Client: The target is a DUF1579 domain-containing protein from Pseudomonadota, possibly a single domain of it, and the binder is a 69-residue minibinder.

Target sequence: MKYPARRLAVALFAIACLSTPAAAQDPARMSFCAYQPRLDDLIGEYTMTVGPSRLSSGGTTIPMPDLQTYRATLALIDGVLVMFTDGAPPVDLHPVGSEEQNWFGRDNVAGIPVLSTDDMETVMDCDVNSLVRLMGTGIGTSQEGQQFEFTVRLFAVADGSLVGGNFWTSGGMTMRQRLVFAKTGG

Starting design: DFLKEIEKFLKENLDETEEELIEKVVEKVQEYLKKNPINQFELFMLLYKVIKLLEEAFKYIKKRKKKKK

Folding the sequences together gives this model.
Amino acid sequence: MKYPARRLAVALFAIACLSTPAAAQDPARMSFCAYQPRLDDLIGEYTMTVGPSRLSSGGTTIPMPDLQTYRATLALIDGVLVMFTDGAPPVDLHPVGSEEQNWFGRDNVAGIPVLSTDDMETVMDCDVNSLVRLMGTGIGTSQEGQQFEFTVRLFAVADGSLVGGNFWTSGGMTMRQRLVFAKTGG
Amino acid sequence: DFLKEIEKFLKENLDETEEELIEKVVEKVQEYLKKNPINQFELFMLLYKVIKLLEEAFKYIKKRKKKKK
Repeated sequence: MKYPARRLAVALFAIACLSTPAAAQDPARMSFCAYQPRLDDLIGEYTMTVGPSRLSSGGTTIPMPDLQTYRATLALIDGVLVMFTDGAPPVDLHPVGSEEQNWFGRDNVAGIPVLSTDDMETVMDCDVNSLVRLMGTGIGTSQEGQQFEFTVRLFAVADGSLVGGNFWTSGGMTMRQRLVFAKTGG
Repeated sequence: DFLKEIEKFLKENLDETEEELIEKVVEKVQEYLKKNPINQFELFMLLYKVIKLLEEAFKYIKKRKKKKK
């Protein structure tokens, strides 16, 4: 009977796999990536700086270097982090996993600042996939009936600080904007 | 209103390059935004309408060049 020892080894391996804790909670590699807030740590009032932006429609690309500041409130409502800004619908911000996504492509053509995973890693000097990352989407309609979508993606980079981007689409137009959140009063 | 001002500017400057028109229109938008605070939604809609006006002007410029007077 050459199978009993083999069956015991398989059974012991299966028990060990089931008993293994959720391992590989690798901490962030660097001082910036060591910041691992919970959602309720992100609650508060922020100044949201929007820009620079890049607008693309058809074969036309327009750099918009202007910076605009707005107030934003992050609140935890029924376990969901929600972003409130004046004149816009609330946006649910959900944690996202360790997936590779370029928030803005690396674009050599337009002269618009590009915010990508690689750009963030250069600035942060750490693996940004280890950061707490949030995503939210919204839809709006103008008075003229034009429908548009936007996607907000944010990295929690330090206490009271989030950075990321906003990506708008409508018809054949896209717009990418850098976002910087700085907590007020802090 | 500001969008009519942009449209008029573009119609009066169709001899300029597309790049020059973009630079001047961007400058006008920046000047407008300094005087007229708007929310994020309104900003997107303003920029959307501005780029549409630029596209219309560029189509006209390209059409004139193809027709050879």

How does the binder sit?

Consultant: Its third helix lies across the target's strands. Binder F41 and F44 meet target F148 and W168, while L47 and I51 reach target L55. The second helix rests against target I62, M64 and D66. Every structure and binding outcome here comes from computation, with no experiment behind it.

Client: The first round is F44H/L47I/K52E. F44 lies among target F148, W168, S170, M173 and M175, L47 meets target L55 and M64, and K52 grazes target S57. Is this a stronger predicted partner than the starting design, our incumbent?

Consultant: No, a far weaker one, with no reliable placement. Disturbing two hydrophobic contacts at once may be the cause, but the substitutions cannot be separated.

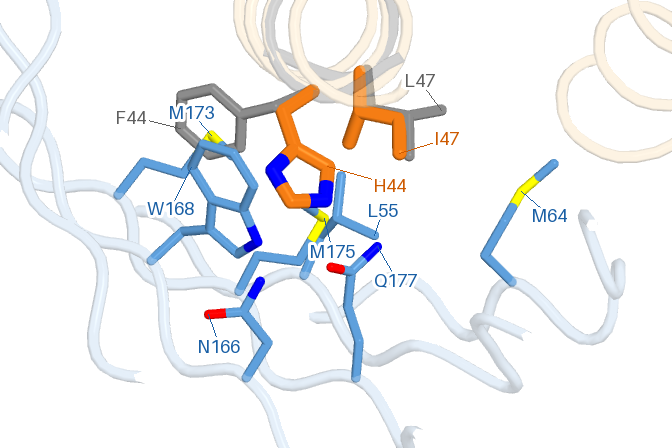
F44H/L47I overlaid on the starting pose near target L55, M64 and W168, with old side chains gray, new ones orange and target residues blue. Dashes in these pictures mark polar contacts in a single prediction; only those that persist from model to model count as bonds in the text.

Client: In K49L/E55R, K49 starts with a salt bridge to target E144, and E55 with a hydrogen bond to target S57. Does predicted binding match, exceed or fall short of the incumbent's?

Consultant: It roughly matches, so the incumbent stays. L49 has no steady partner, while R55 keeps the S57 bond. The salt bridge looks dispensable, although a new backbone hydrogen bond from binder I38 to target Y70 may compensate.

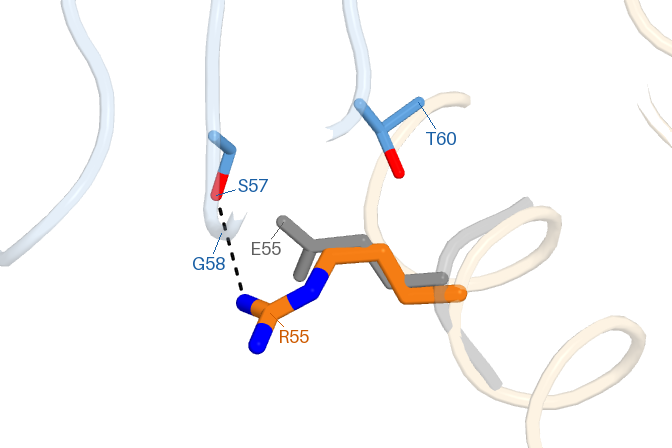
E55R beside target S57, G58 and T60.

Client: How does L43K/L47I bind in the model? L43 only brushes target Q68, Y70 and Q177, and L47 meets target L55 and M64.

Consultant: Far more weakly, without a dependable pose. Lysine may bring charge into a sheltered spot, or isoleucine's branching near the backbone may fit poorly.

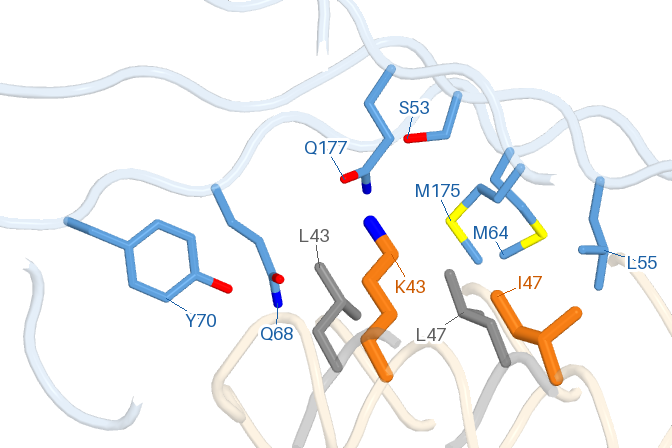
L43K/L47I near target L55, M64, Q68 and Y70.

Client: Take I22L/F41K. I22 touches target I62, and F41 touches target A88, P89, F148 and W168. Is a stronger partner predicted?

Consultant: No, a weaker one, and its placement is uncertain. Lysine against aromatic rings is the likelier problem, though I22L may contribute.

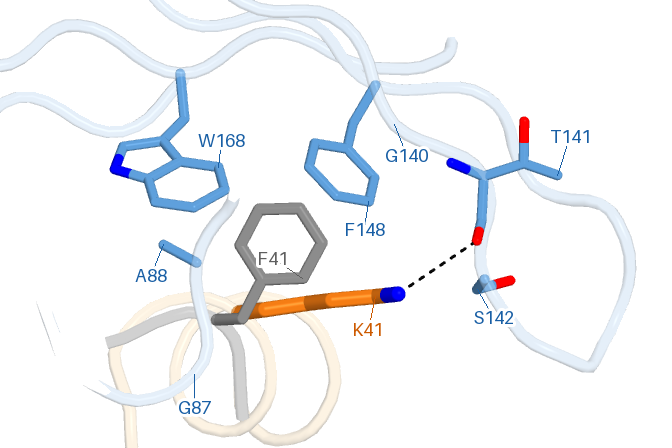
F41K near target A88, F148 and W168.

Client: L47A alone changes the leucine against target L55 and M64. Where does predicted binding stand against the incumbent?

Consultant: It falls short, and no convincing pose emerges. Alanine probably cannot fill the space between those hydrophobic side chains.

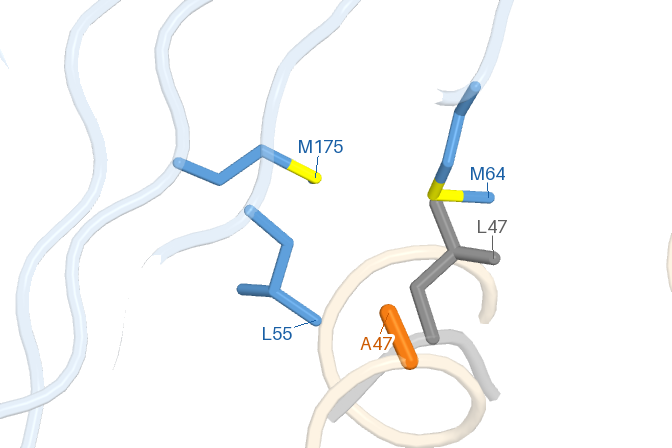
L47A with target L55, M64 and M175.

Client: E55K replaces the glutamate hydrogen-bonded to target S57. How is it expected to bind?

Consultant: About as the incumbent does, and it is not adopted. K55 keeps the bond. Serine's hydroxyl can both donate and accept, which may explain why either charge serves.

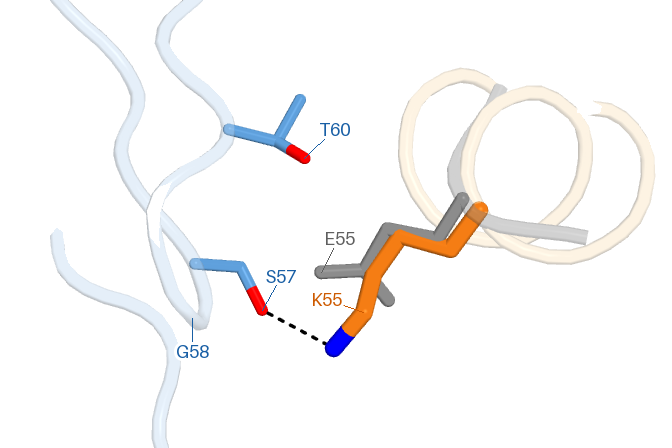
E55K beside target S57, G58 and T60.

Client: F41L changes the ring touching target A88, P89, F148 and W168. Does it make a stronger predicted partner?

Consultant: Yes, and it becomes the incumbent. L41 keeps only F148, but binder Q40 now reaches target M48, and the I38 backbone bonds to target Y70. A smaller hydrophobe may let this end settle better. Those contacts also appear with K49L/E55R without a gain, so they are not the whole explanation.

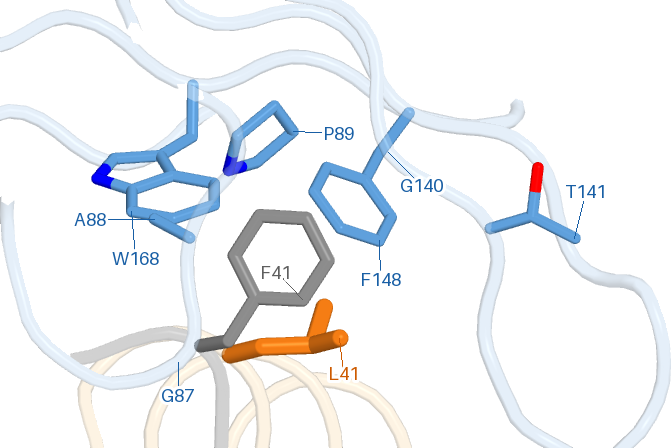
F41L near target G87, F148 and W168.

Client: Next is Q40I/M45D. Q40 hydrogen-bonds to target T85 and touches target M48, Y70 and W168, while M45 meets target S142 and Q146. Does predicted binding hold, rise or fall?

Consultant: It falls far short. I40 keeps only Y70, and D45 sits near the like charge of target E144. Either the lost hydrogen bond or repulsion could be responsible.

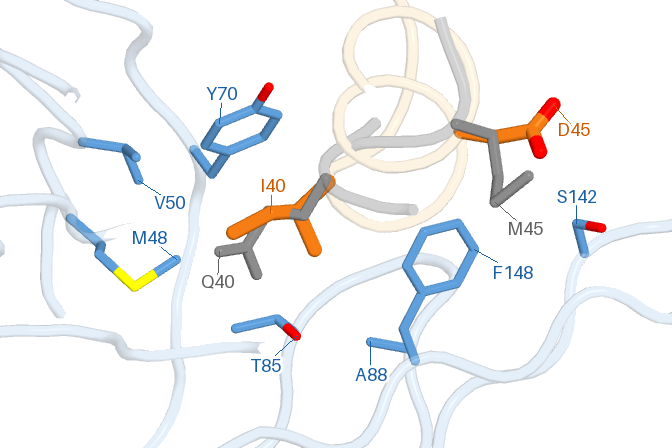
Q40I/M45D near target Y70, T85, S142 and F148.

Client: How does Q40I bind in the model by itself, replacing that same T85-bonded glutamine?

Consultant: Far more weakly, so it suffices for a large loss without M45D. I40 touches target Y70 and W168 but cannot bond to T85, and binder I38 loses its backbone bond to Y70. Glutamine's polar tip probably helps fix this end in place.

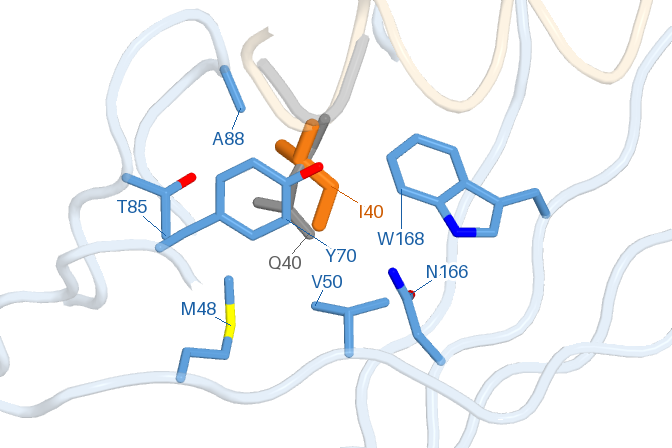
Q40I among target M48, Y70, T85 and W168.

Client: Y48L changes the tyrosine resting on target Q146 and M173. Is the predicted partner stronger?

Consultant: No, far weaker, with no trustworthy pose. Leucine is hydrophobic too, so the missing feature is probably the broad, flat ring.

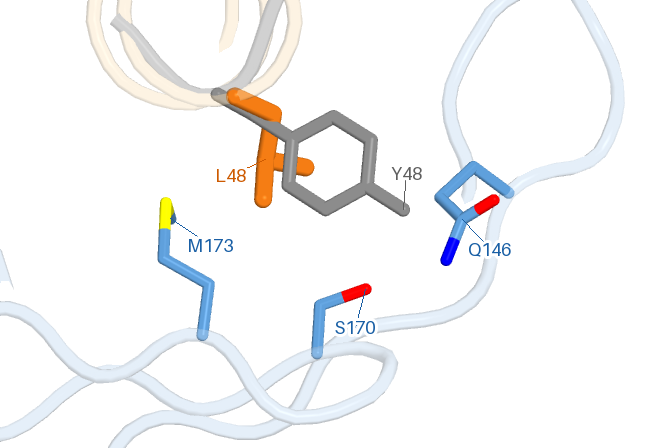
Y48L overlaid on the incumbent's pose near target Q146, S170 and M173.

Client: Consider Q40R/F44V/K52M/F58L. Q40 bonds to target T85, F44 lies against target F148 and W168, K52 skims target S57 and G171, and F58 meets target T60. How does predicted binding compare?

Consultant: It falls far short, and the binder finds no clear position. Losing Q40 is a plausible cause, given Q40I, but four substitutions share the result.

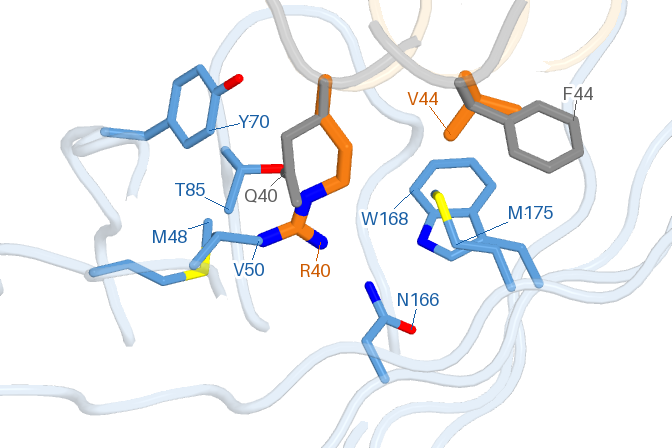
Q40R/F44V overlaid on the incumbent's pose near target Y70, T85 and W168.

Client: And I38M/F44M/M45Q/L47E? I38 bonds through its backbone to target Y70, F44 meets target W168 and its neighbours, M45 touches target S142 and Q146, and L47 touches target L55 and M64. How is it expected to bind?

Consultant: Far more weakly, again without a reliable pose. Burying glutamate at the hydrophobic site of L47 would be costly, though that substitution is not isolated.

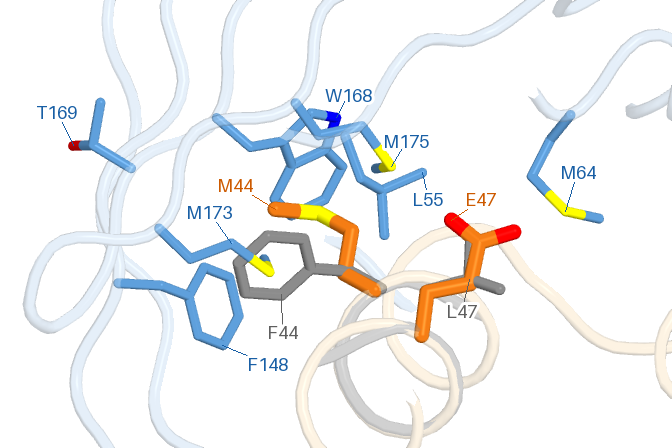
F44M/L47E overlaid on the incumbent's pose near target L55, M64 and W168.

Client: Now F44W/Y48F/K52R. F44 sits by target F148, W168 and M175, Y48 lies on target Q146 and M173, and K52 grazes target S57 and G171. Is this a stronger predicted partner?

Consultant: Yes, and all three are carried forward. W44 reaches target F150, F48 adds target F148 and S170, and R52 hydrogen-bonds to the backbone of target G171. Binder Q40 and L41 also gain backbone bonds to target D86 and G87. Position 48 evidently can do without its hydroxyl, but no single substitution earns the credit.

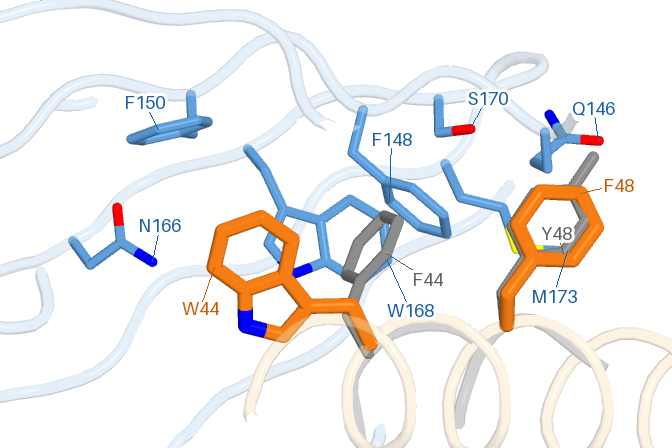
F44W/Y48F among target F148, F150, W168 and M173.

Client: In L33M/F48M, L33 starts against target Q68, and F48 against target Q146, F148, S170 and M173. Is predicted binding retained, exceeded or reduced?

Consultant: Greatly reduced. M33 keeps Q68, whereas M48 loses F148 and S170. Together with Y48L, this suggests that position 48 needs a ring, although L33M may play a part.

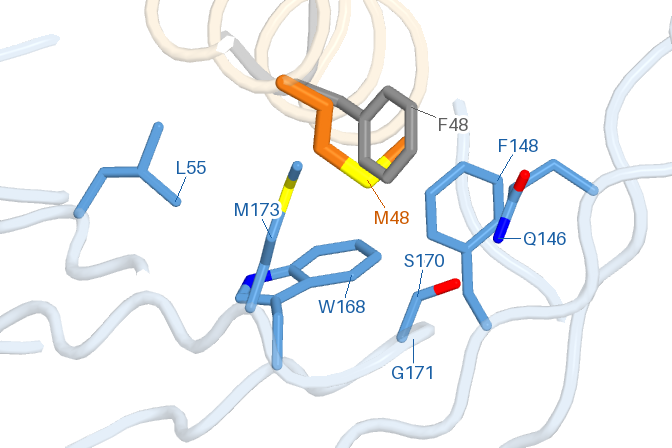
F48M near target Q146, F148, S170 and M173.

Client: K62R changes a lysine with no steady target contact. How does it bind in the model?

Consultant: Much as the incumbent does, so K62 stays. R62 just brushes target T60, probably too peripherally to matter.

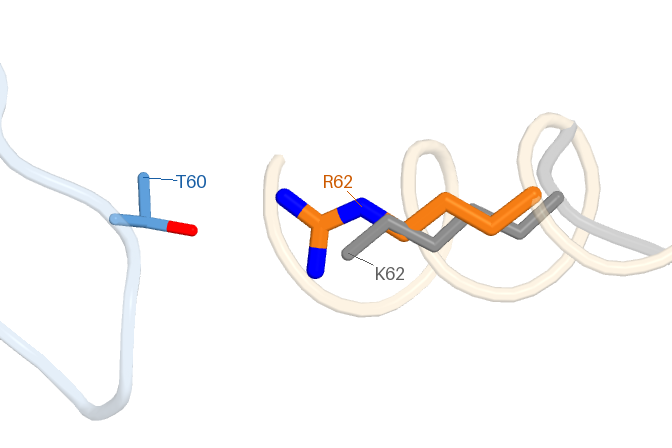
K62R beside target T60.

Client: Take L33Q/Q40V/L41F/F48T. L33 touches target Q68, Q40 bonds to target T85 and D86, L41 bonds to target G87, and F48 covers target F148 and M173. Is a stronger partner predicted?

Consultant: No, a far weaker one that cannot be placed with confidence. It removes the glutamine and the ring and reverses F41L, so several causes are plausible.

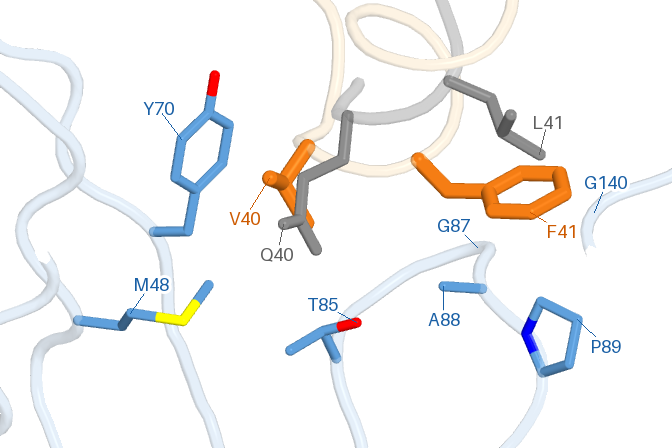
Q40V/L41F near target Y70, T85 and G87.

Client: Next is W44A/M45D/I51L/E55D. W44 meets target F148, F150 and W168, and M45 meets target S142, E144, Q146 and F148. I51 lies among target L55, S56, S57, I62 and M173, and E55 bonds to target S57. Does predicted binding match, exceed or trail the incumbent's?

Consultant: It exceeds it, and all four are kept. A44 touches only W168, L51 keeps the same neighbours, D55 bonds to target T60 instead, and binder L47 gains target M175. D45 sits near the like charge of E144, yet is tolerated. Less bulk at 44 may let the helix seat differently, but the contacts do not clearly explain the gain.

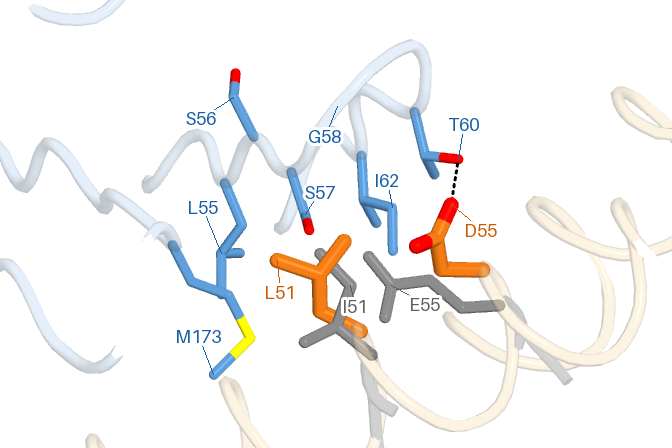
I51L/E55D near target L55, S57, T60 and I62.

Client: In L54V/K69Q, L54 starts against target I62, and K69 has no steady partner. How is this expected to bind?

Consultant: More tightly, so it becomes the incumbent. V54 keeps I62, Q69 has no lasting contact, and binder D55 now nestles against target T60. The smaller valine may allow a closer approach, though K69Q could contribute.

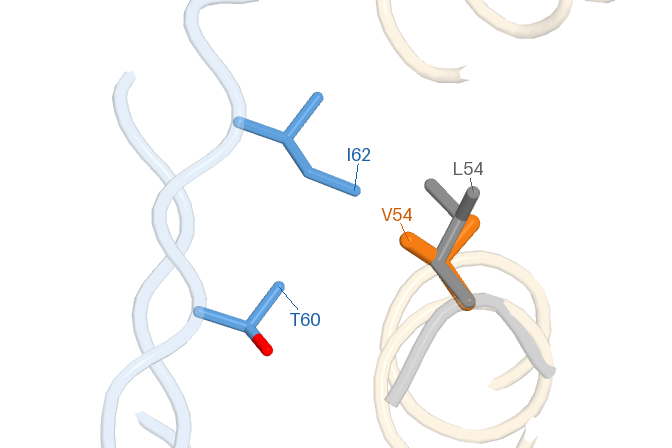
L54V beside target T60 and I62.

Client: Which design is best overall?

Consultant: That one, with a confidently modelled interface and far better predicted binding than the start. It carries F41L/F44A/M45D/Y48F/I51L/K52R/L54V/E55D/K69Q.

Final design: DFLKEIEKFLKENLDETEEELIEKVVEKVQEYLKKNPINQLELADLLFKVLRLVDEAFKYIKKRKKKKQ

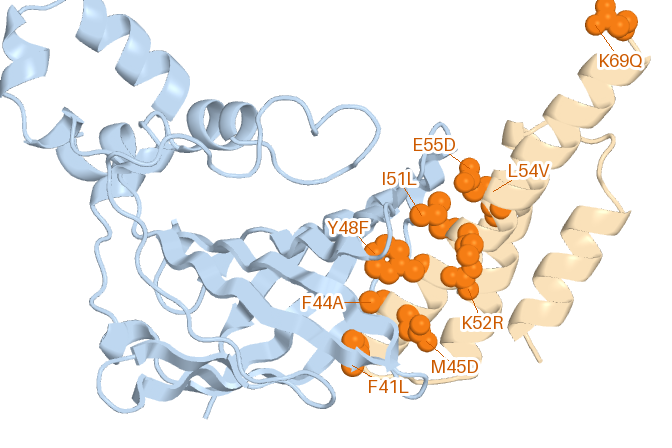
The final complex, with the target pale blue, the binder pale orange and side chains that differ from the start as orange spheres.

Client: What does this target want from a binder?

Consultant: The predictions favor a hydrophobic helix face with a polar anchor. The anchor is binder Q40, hydrogen-bonded to target T85. The face needs an aromatic ring at 48 over target F148, S170 and M173, and leucine at 47 against target M64 and M175. Leucine is preferred to phenylalanine at 41. Medium aliphatic side chains suit 51 and 54, beside target I62.

Position 44 need not be large, since tryptophan and alanine both appear in improved designs. Position 55 accepts either charge while hydrogen-bonding to target S57 or T60, and the salt bridge from 49 seems optional.

The predictions argue against a hydrophobic replacement for Q40, removing the ring at 48, and shrinking L47. Charges at 41, 43 or 47 also look risky, though they appear only alongside other substitutions.